Substitutions in a nanobody designed against the chaperone NapD

An arginine projecting from a β-strand is the landmark of this site on the chaperone NapD from Oceanospirillaceae. The strands also present valines, isoleucines, a tyrosine and a glutamine, and an aspartate-rich loop lies alongside. All structures and binding effects described here are computed rather than measured.

Target sequence: MRSPEQYVDSLEGEYHISSVIVQFKQDVHCQVKSGINDIEGAEIRGVDDDQGKMVVVVEHETERGMVSIIDQLKAISGVVNVSLVYHQVDDEQD

Starting nanobody (VHH): QVQLQESGGGLVQAGGSLRLSCAASGNTSSLYLMGWYRQAPGKEREFVAAIFRDGDALYADSVKGRFTISRDNAKNTVYLQMNSLKPEDTAVYYCASLIKSYWGQGTQVTVSS

In silico complex, binder last:
Amino acid sequence: MRSPEQYVDSLEGEYHISSVIVQFKQDVHCQVKSGINDIEGAEIRGVDDDQGKMVVVVEHETERGMVSIIDQLKAISGVVNVSLVYHQVDDEQD
Amino acid sequence: QVQLQESGGGLVQAGGSLRLSCAASGNTSSLYLMGWYRQAPGKEREFVAAIFRDGDALYADSVKGRFTISRDNAKNTVYLQMNSLKPEDTAVYYCASLIKSYWGQGTQVTVSS
């Protein structure tokens, strides 16, 4: 998904947006970044390499898909923790 | 809807300081993660700093130790204190919500040598 926010303006169904903090081992930061970039629906929005933390926004049409992306993030070698910061479902709020 | 308005940009000599402000208005109750990006001519927009609602902060390596992000939740305002400025810091600085991609219009910072 090249521009996830472009996807939300026409669908009747739910749309999920989550922001997570990915904590990672600094010595494999390139491998972790590459792994995240391979996951459709995940986008890196900011990185602090010294702290080993990055902000990742996760988007999907369904809650199951959202959870699957978060699970994929957790499974990347070098990822220590994934913490949820924010979650919104478009069809129930706004 | 959230509206973001930057201010505080300008021209400054190398080694100088500037403080940028970003005032948020509208439905601000959900602004959990705010930050600053910058874009120099001919370059891609890059992450500068982010601040969580609790005050914890993240910084790009290029600005760490020189820039400080802060927030005043009572005023719904985020600040970027920029010290020890270098010509390489010249860019348009954008305030943003890192969650919902709300963006300000940008404020120009020019650092002369």

Numbering is sequential along each chain and follows no antibody scheme. In the starting model, binder Leu33 (CDR1), Phe52 (CDR2) and Ile99 (CDR3) rest against target Val55, Ile21 and Tyr86, respectively, while binder residues 57 to 59 run beside the acidic loop. Each step makes one or more substitutions in the working design, meaning the best binder so far.

In step 1, the binder carrying L33Y is predicted to underperform the working design. Binder Leu33 lies against target Val55, whereas the tyrosine variant cannot be placed reliably on the target. A large ring with a polar tip may fit poorly on this nonpolar patch, and leucine stays.

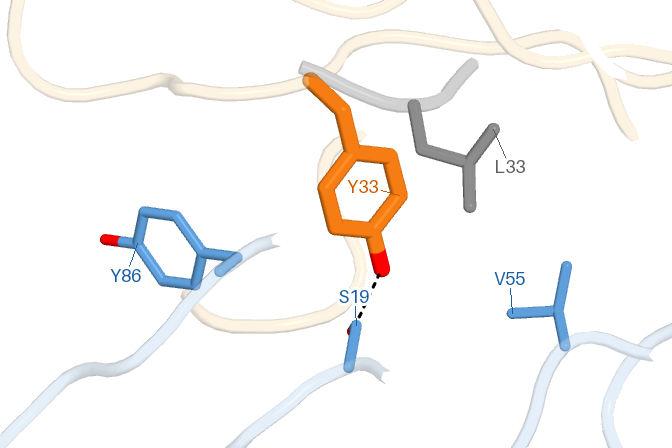
L33Y is shown with the old side chain in gray, the new one in orange, and target Ser19, Val55 and Tyr86 in blue. Here and below, any dashes link polar atoms that lie close in one sampled model; a bond that most other predictions lack is treated as absent in the text.

For I99N in step 2, the model expects binding to hold. Asparagine meets target Tyr86 as isoleucine does, suggesting that this position need not be hydrophobic. Binder Ser30 and Tyr37 gain packing against target Tyr86 and Arg45, respectively, without net benefit, and isoleucine is kept.

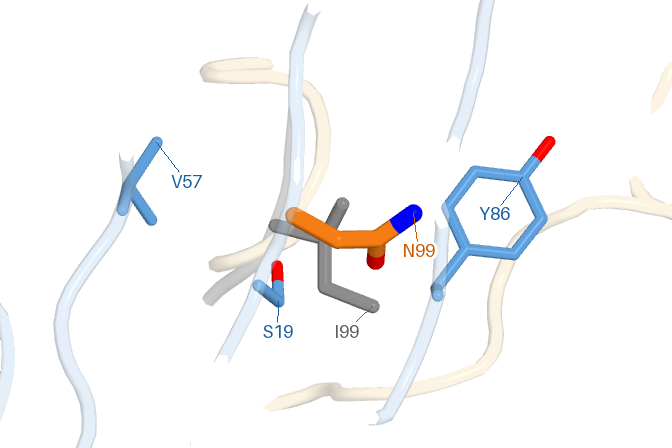
I99N is shown with target Ser19, Val57 and Tyr86.

With S30N in step 3, predicted binding stays put. Binder Ser30 in CDR1 has no persistent partner, and asparagine only grazes target Tyr86, apparently too lightly to matter. Serine remains.

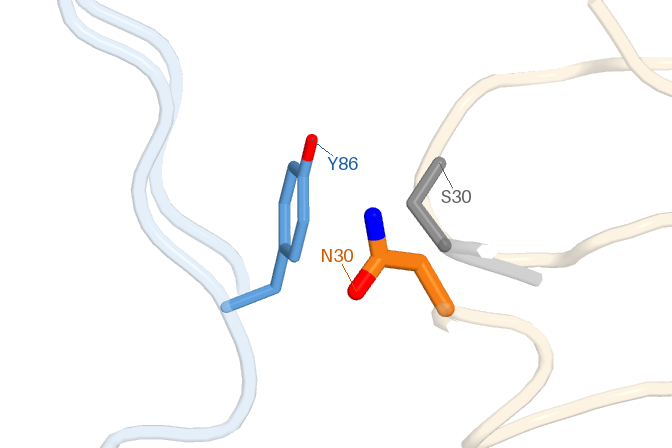
S30N is shown with target Tyr86.

In step 4, the binder carrying K100Y is predicted to match the working design. Binder Lys100 in CDR3 leans on target Gln88 and hydrogen-bonds to it. Tyrosine also makes that bond and lies against target Ile17, which looks like an even exchange. It is not adopted.

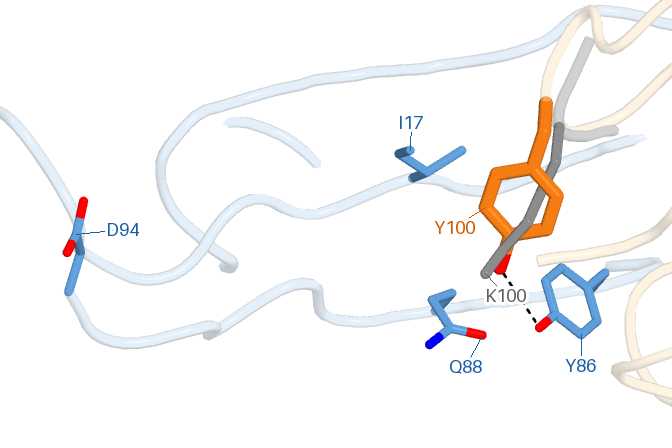
K100Y is shown with target Ile17, Tyr86, Gln88 and Asp94.

For Y32I with L98Y in step 5, the model expects binding to fall sharply. Beforehand, binder Tyr32 (CDR1) brushes target Val85, and binder Leu98 (CDR3) brushes target Arg45 and Val57. Afterwards, no dependable complex emerges. Such light contacts do not explain the loss, and neither substitution can be blamed alone. Both are dropped.

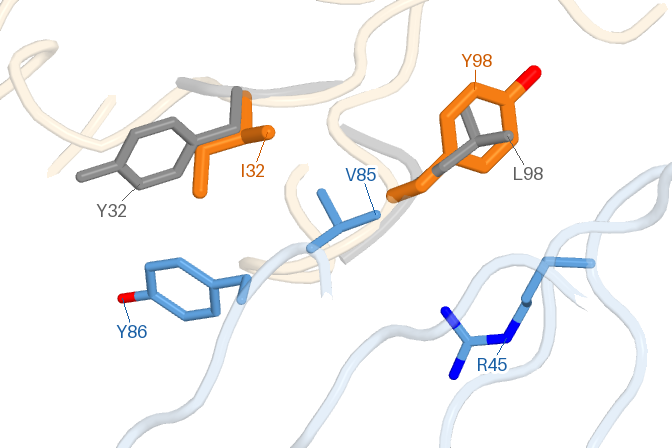
Y32I and L98Y are laid onto the earlier design's pose, with target Arg45, Val85 and Tyr86.

With S30F in step 6, predicted binding goes up. Where serine makes no lasting contact, phenylalanine reaches target Gln88 and settles against it. A larger nonpolar side chain probably covers surface that serine and asparagine leave exposed. S30F enters the working design.

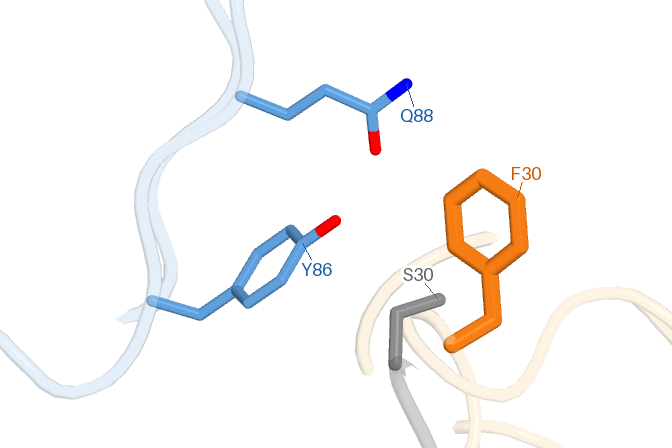
S30F is shown with target Tyr86 and Gln88, the old binder laid onto the new pose.

In step 7, the binder carrying K100E is predicted to underperform the working design by a wide margin. In the updated design, binder Lys100 forms a salt bridge with target Asp94. Glutamate would turn that attraction into repulsion, a plausible cause, although the variant's placement is too uncertain to confirm it. Lysine stays.

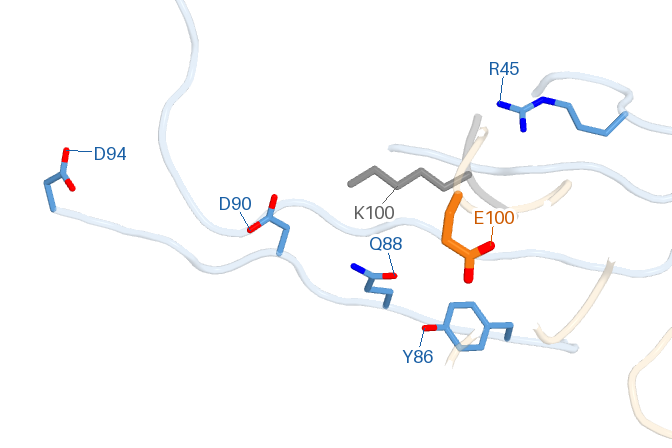
K100E is shown with target Arg45, Tyr86, Gln88, Asp90 and Asp94.

For L58F in step 8, the model expects binding to fall. Binder Leu58 in CDR2 nestles against target Asp48 and Lys53, at either end of the acidic loop. With phenylalanine the model finds no convincing arrangement, perhaps because a rigid ring cannot follow the contour that leucine fits. The substitution is discarded.

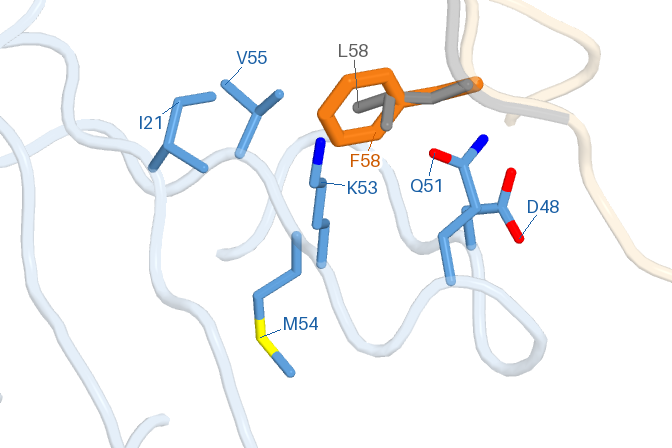
L58F is shown with target Ile21, Asp48, Gln51, Lys53, Met54 and Val55.

With S101T in step 9, predicted binding is essentially unchanged. Binder Ser101 in CDR3, hydrogen-bonded to target Arg45 at the start, only skims it in the working design. Threonine makes the bond again, but may merely be replacing one to water. Serine is retained.

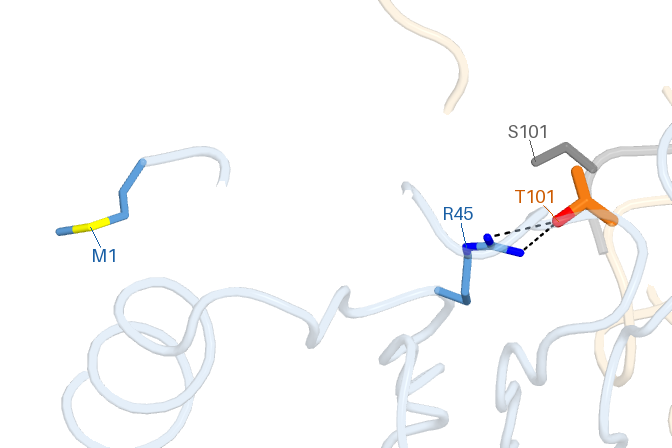
S101T is shown with target Met1 and Arg45.

In step 10, the binder carrying F30L is predicted to match the working design. Leucine trades the ring's packing against target Gln88 for glancing contacts with target Tyr86 and Gln88. Together with the serine and asparagine results, this suggests that nonpolar bulk matters more here than aromaticity. Phenylalanine stays.

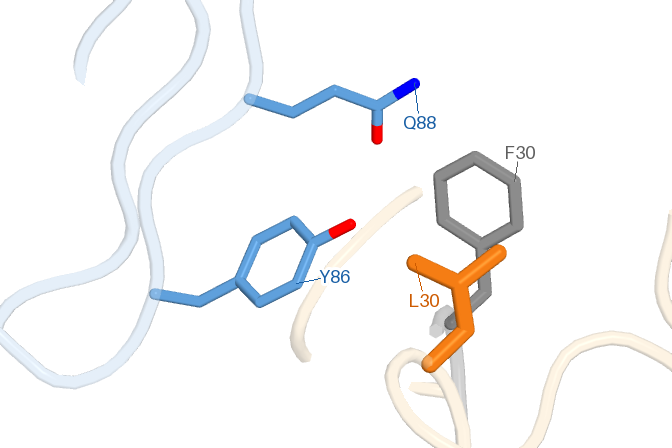
F30L is shown with target Tyr86 and Gln88.

For K100T in step 11, the model expects binding to fall steeply. Threonine cannot form lysine's salt bridge to target Asp94, and the variant has no reliable bound position. Since uncharged tyrosine is tolerated, albeit before S30F, lost reach may matter as well as lost charge. Lysine is kept.

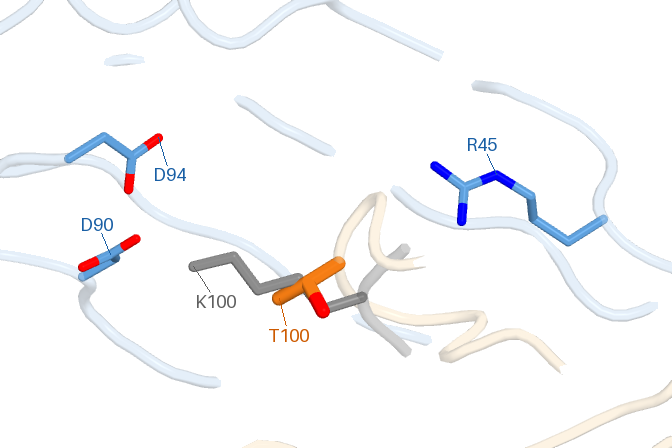
K100T is shown with target Arg45, Asp90 and Asp94.

With Y59R in step 12, predicted binding stays level. Binder Tyr59 in CDR2 hydrogen-bonds to target Asp48 through its backbone, and arginine does the same. The added positive charge finds no salt bridge despite the nearby aspartates, and tyrosine remains.

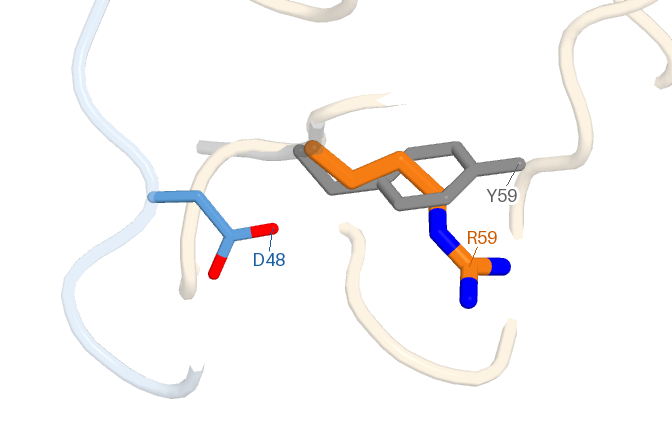
Y59R is shown with target Asp48.

In step 13, the binder carrying L58V and Y59A is predicted to fall far short of the working design. Binder Leu58 ordinarily lies against target Asp48 and Lys53, and the backbone of binder Tyr59 bonds to the same aspartate, but this variant cannot be placed with confidence. The shorter valine is a reasonable suspect, since alanine retains a backbone able to bond, though neither substitution is tested alone. Both are rejected.

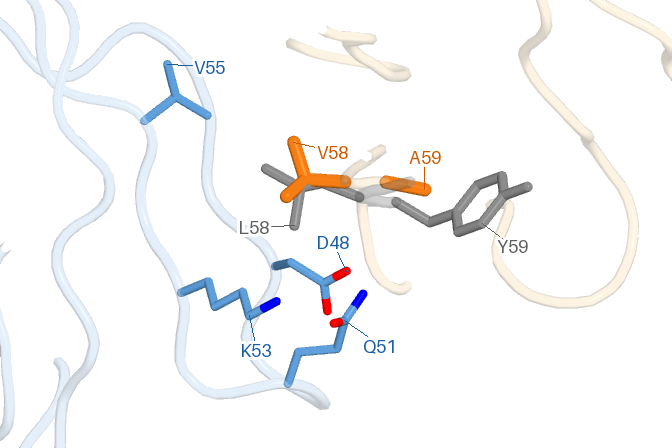
L58V and Y59A are shown with target Asp48, Gln51, Lys53 and Val55.

For Y59H in step 14, the model expects binding to hold. Histidine preserves the main-chain hydrogen bond to target Asp48, as arginine does, so this position appears to contribute chiefly through its backbone. The working design is unchanged.

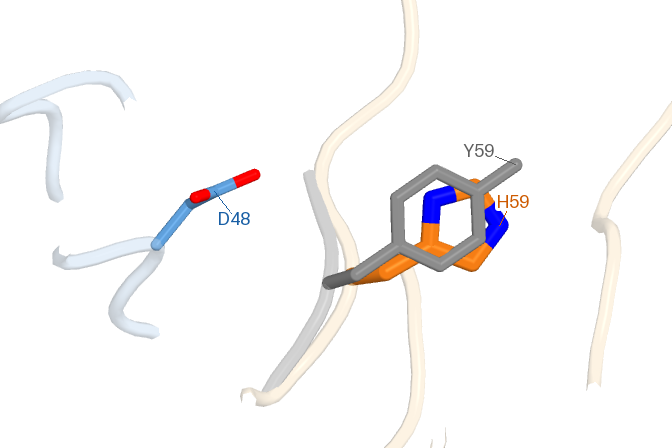
Y59H is shown with target Asp48.

With L58K in step 15, predicted binding goes down sharply. Leucine's packing against target Asp48 and Lys53 gives way to a poorly defined complex. Lysine might pair with the aspartate, but it would also bring like charge toward target Lys53. Alongside the phenylalanine and valine variants, this points to a need for leucine's shape as well as its nonpolar character. Leucine stays.

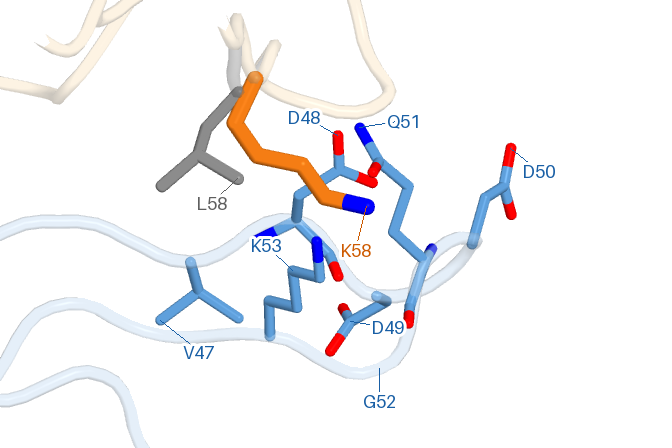
L58K is laid onto the earlier design's pose, with target residues Val47 through Lys53.

In step 16, the binder carrying L33I is predicted to outperform the working design. Isoleucine keeps leucine's contact with target Val55 and also reaches target Val85. The two side chains are equal in size, so branching nearer the backbone probably suits these valines, while avoiding the bulk of tyrosine. L33I is carried forward.

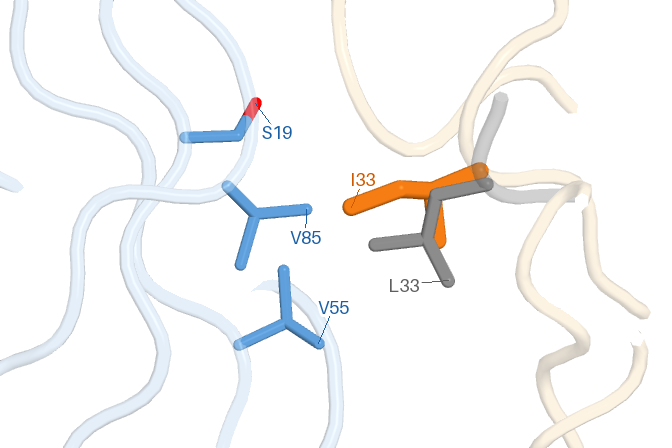
L33I is shown with target Ser19, Val55 and Val85.

For I99N with S101W in step 17, the model expects binding to rise. Binder position 99 exchanges packing against target Tyr86 for a hydrogen bond to target Gln88, and binder Trp101 lies against target Arg45, which serine only skims. Elsewhere, binder Leu58 gains target Met54, while binder Phe30, Tyr32 and Leu98 lose packing against target Gln88, Val85 and Val55, respectively. An indole suits arginine because it offers a broad face and possible cation–π attraction. I99N alone makes little difference in step 2, which hints at a role for tryptophan, but that background differs and the gain can be assigned only to the pair. Both are adopted.

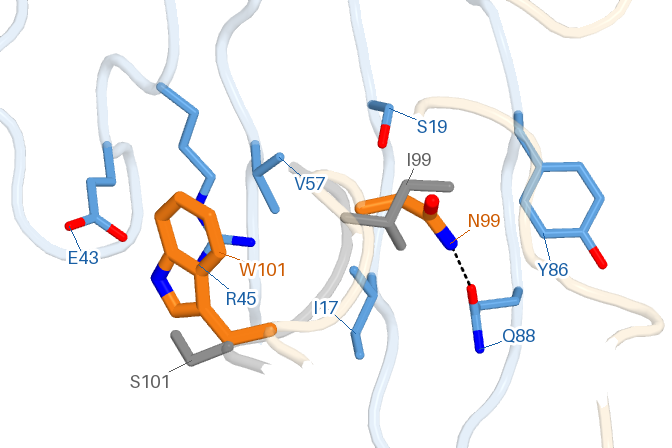
I99N and S101W are shown with target Ile17, Ser19, Glu43, Arg45, Val57, Tyr86 and Gln88.

The best design overall carries S30F, L33I, I99N and S101W. It is predicted to bind far better than the starting nanobody, and its interface is modelled with confidence.

Final nanobody: QVQLQESGGGLVQAGGSLRLSCAASGNTSFLYIMGWYRQAPGKEREFVAAIFRDGDALYADSVKGRFTISRDNAKNTVYLQMNSLKPEDTAVYYCASLNKWYWGQGTQVTVSS

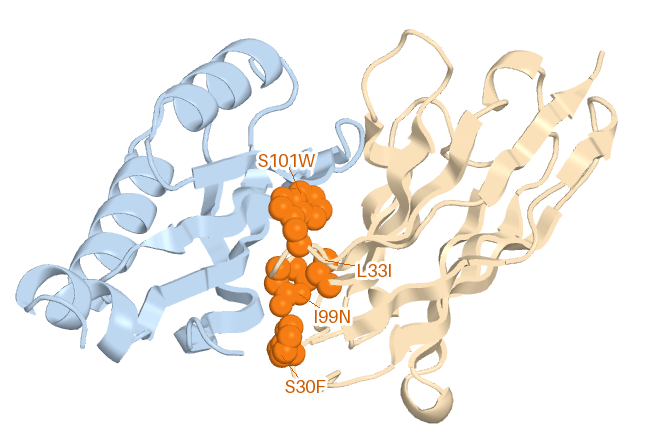
The whole final complex is shown with the target in pale blue, the binder in pale orange, and side chains that differ from the start as orange spheres.

On the strands of NapD, the predictions favor nonpolar side chains of suitable shape. In the final model, binder Ile33 rests on target Val85, binder Phe52 covers target Ile21, Val55 and Val85, and binder Phe30 and Tyr32 meet target Tyr86. Position 30 appears to want hydrophobic bulk, from either phenylalanine or leucine. Target Arg45 is held by packing from binder Trp101 and Leu98, by a hydrogen bond with that leucine's backbone, and by another between its own backbone and binder Tyr37. The tryptophan is favored in combination with binder Asn99, which bonds to target Gln88.

Around the acidic loop, the predictions favor leucine at binder position 58, while position 59 bonds through its backbone and accepts tyrosine, arginine or histidine. The backbone of binder Ala57 bonds to target Gln51, framework Phe47 covers target Gly46 and Val47, and framework Lys64 pairs with target Asp48 and Asp50. These three are never varied, nor is binder Asp61, which sits close to the loop's like charges. Binder position 100 seems to need a long side chain with a polar end, such as the lysine that pairs with target Asp90 in the final model. The predictions argue against glutamate or threonine at binder position 100, tyrosine at 33, phenylalanine or lysine at 58, and the combinations Y32I with L98Y and L58V with Y59A.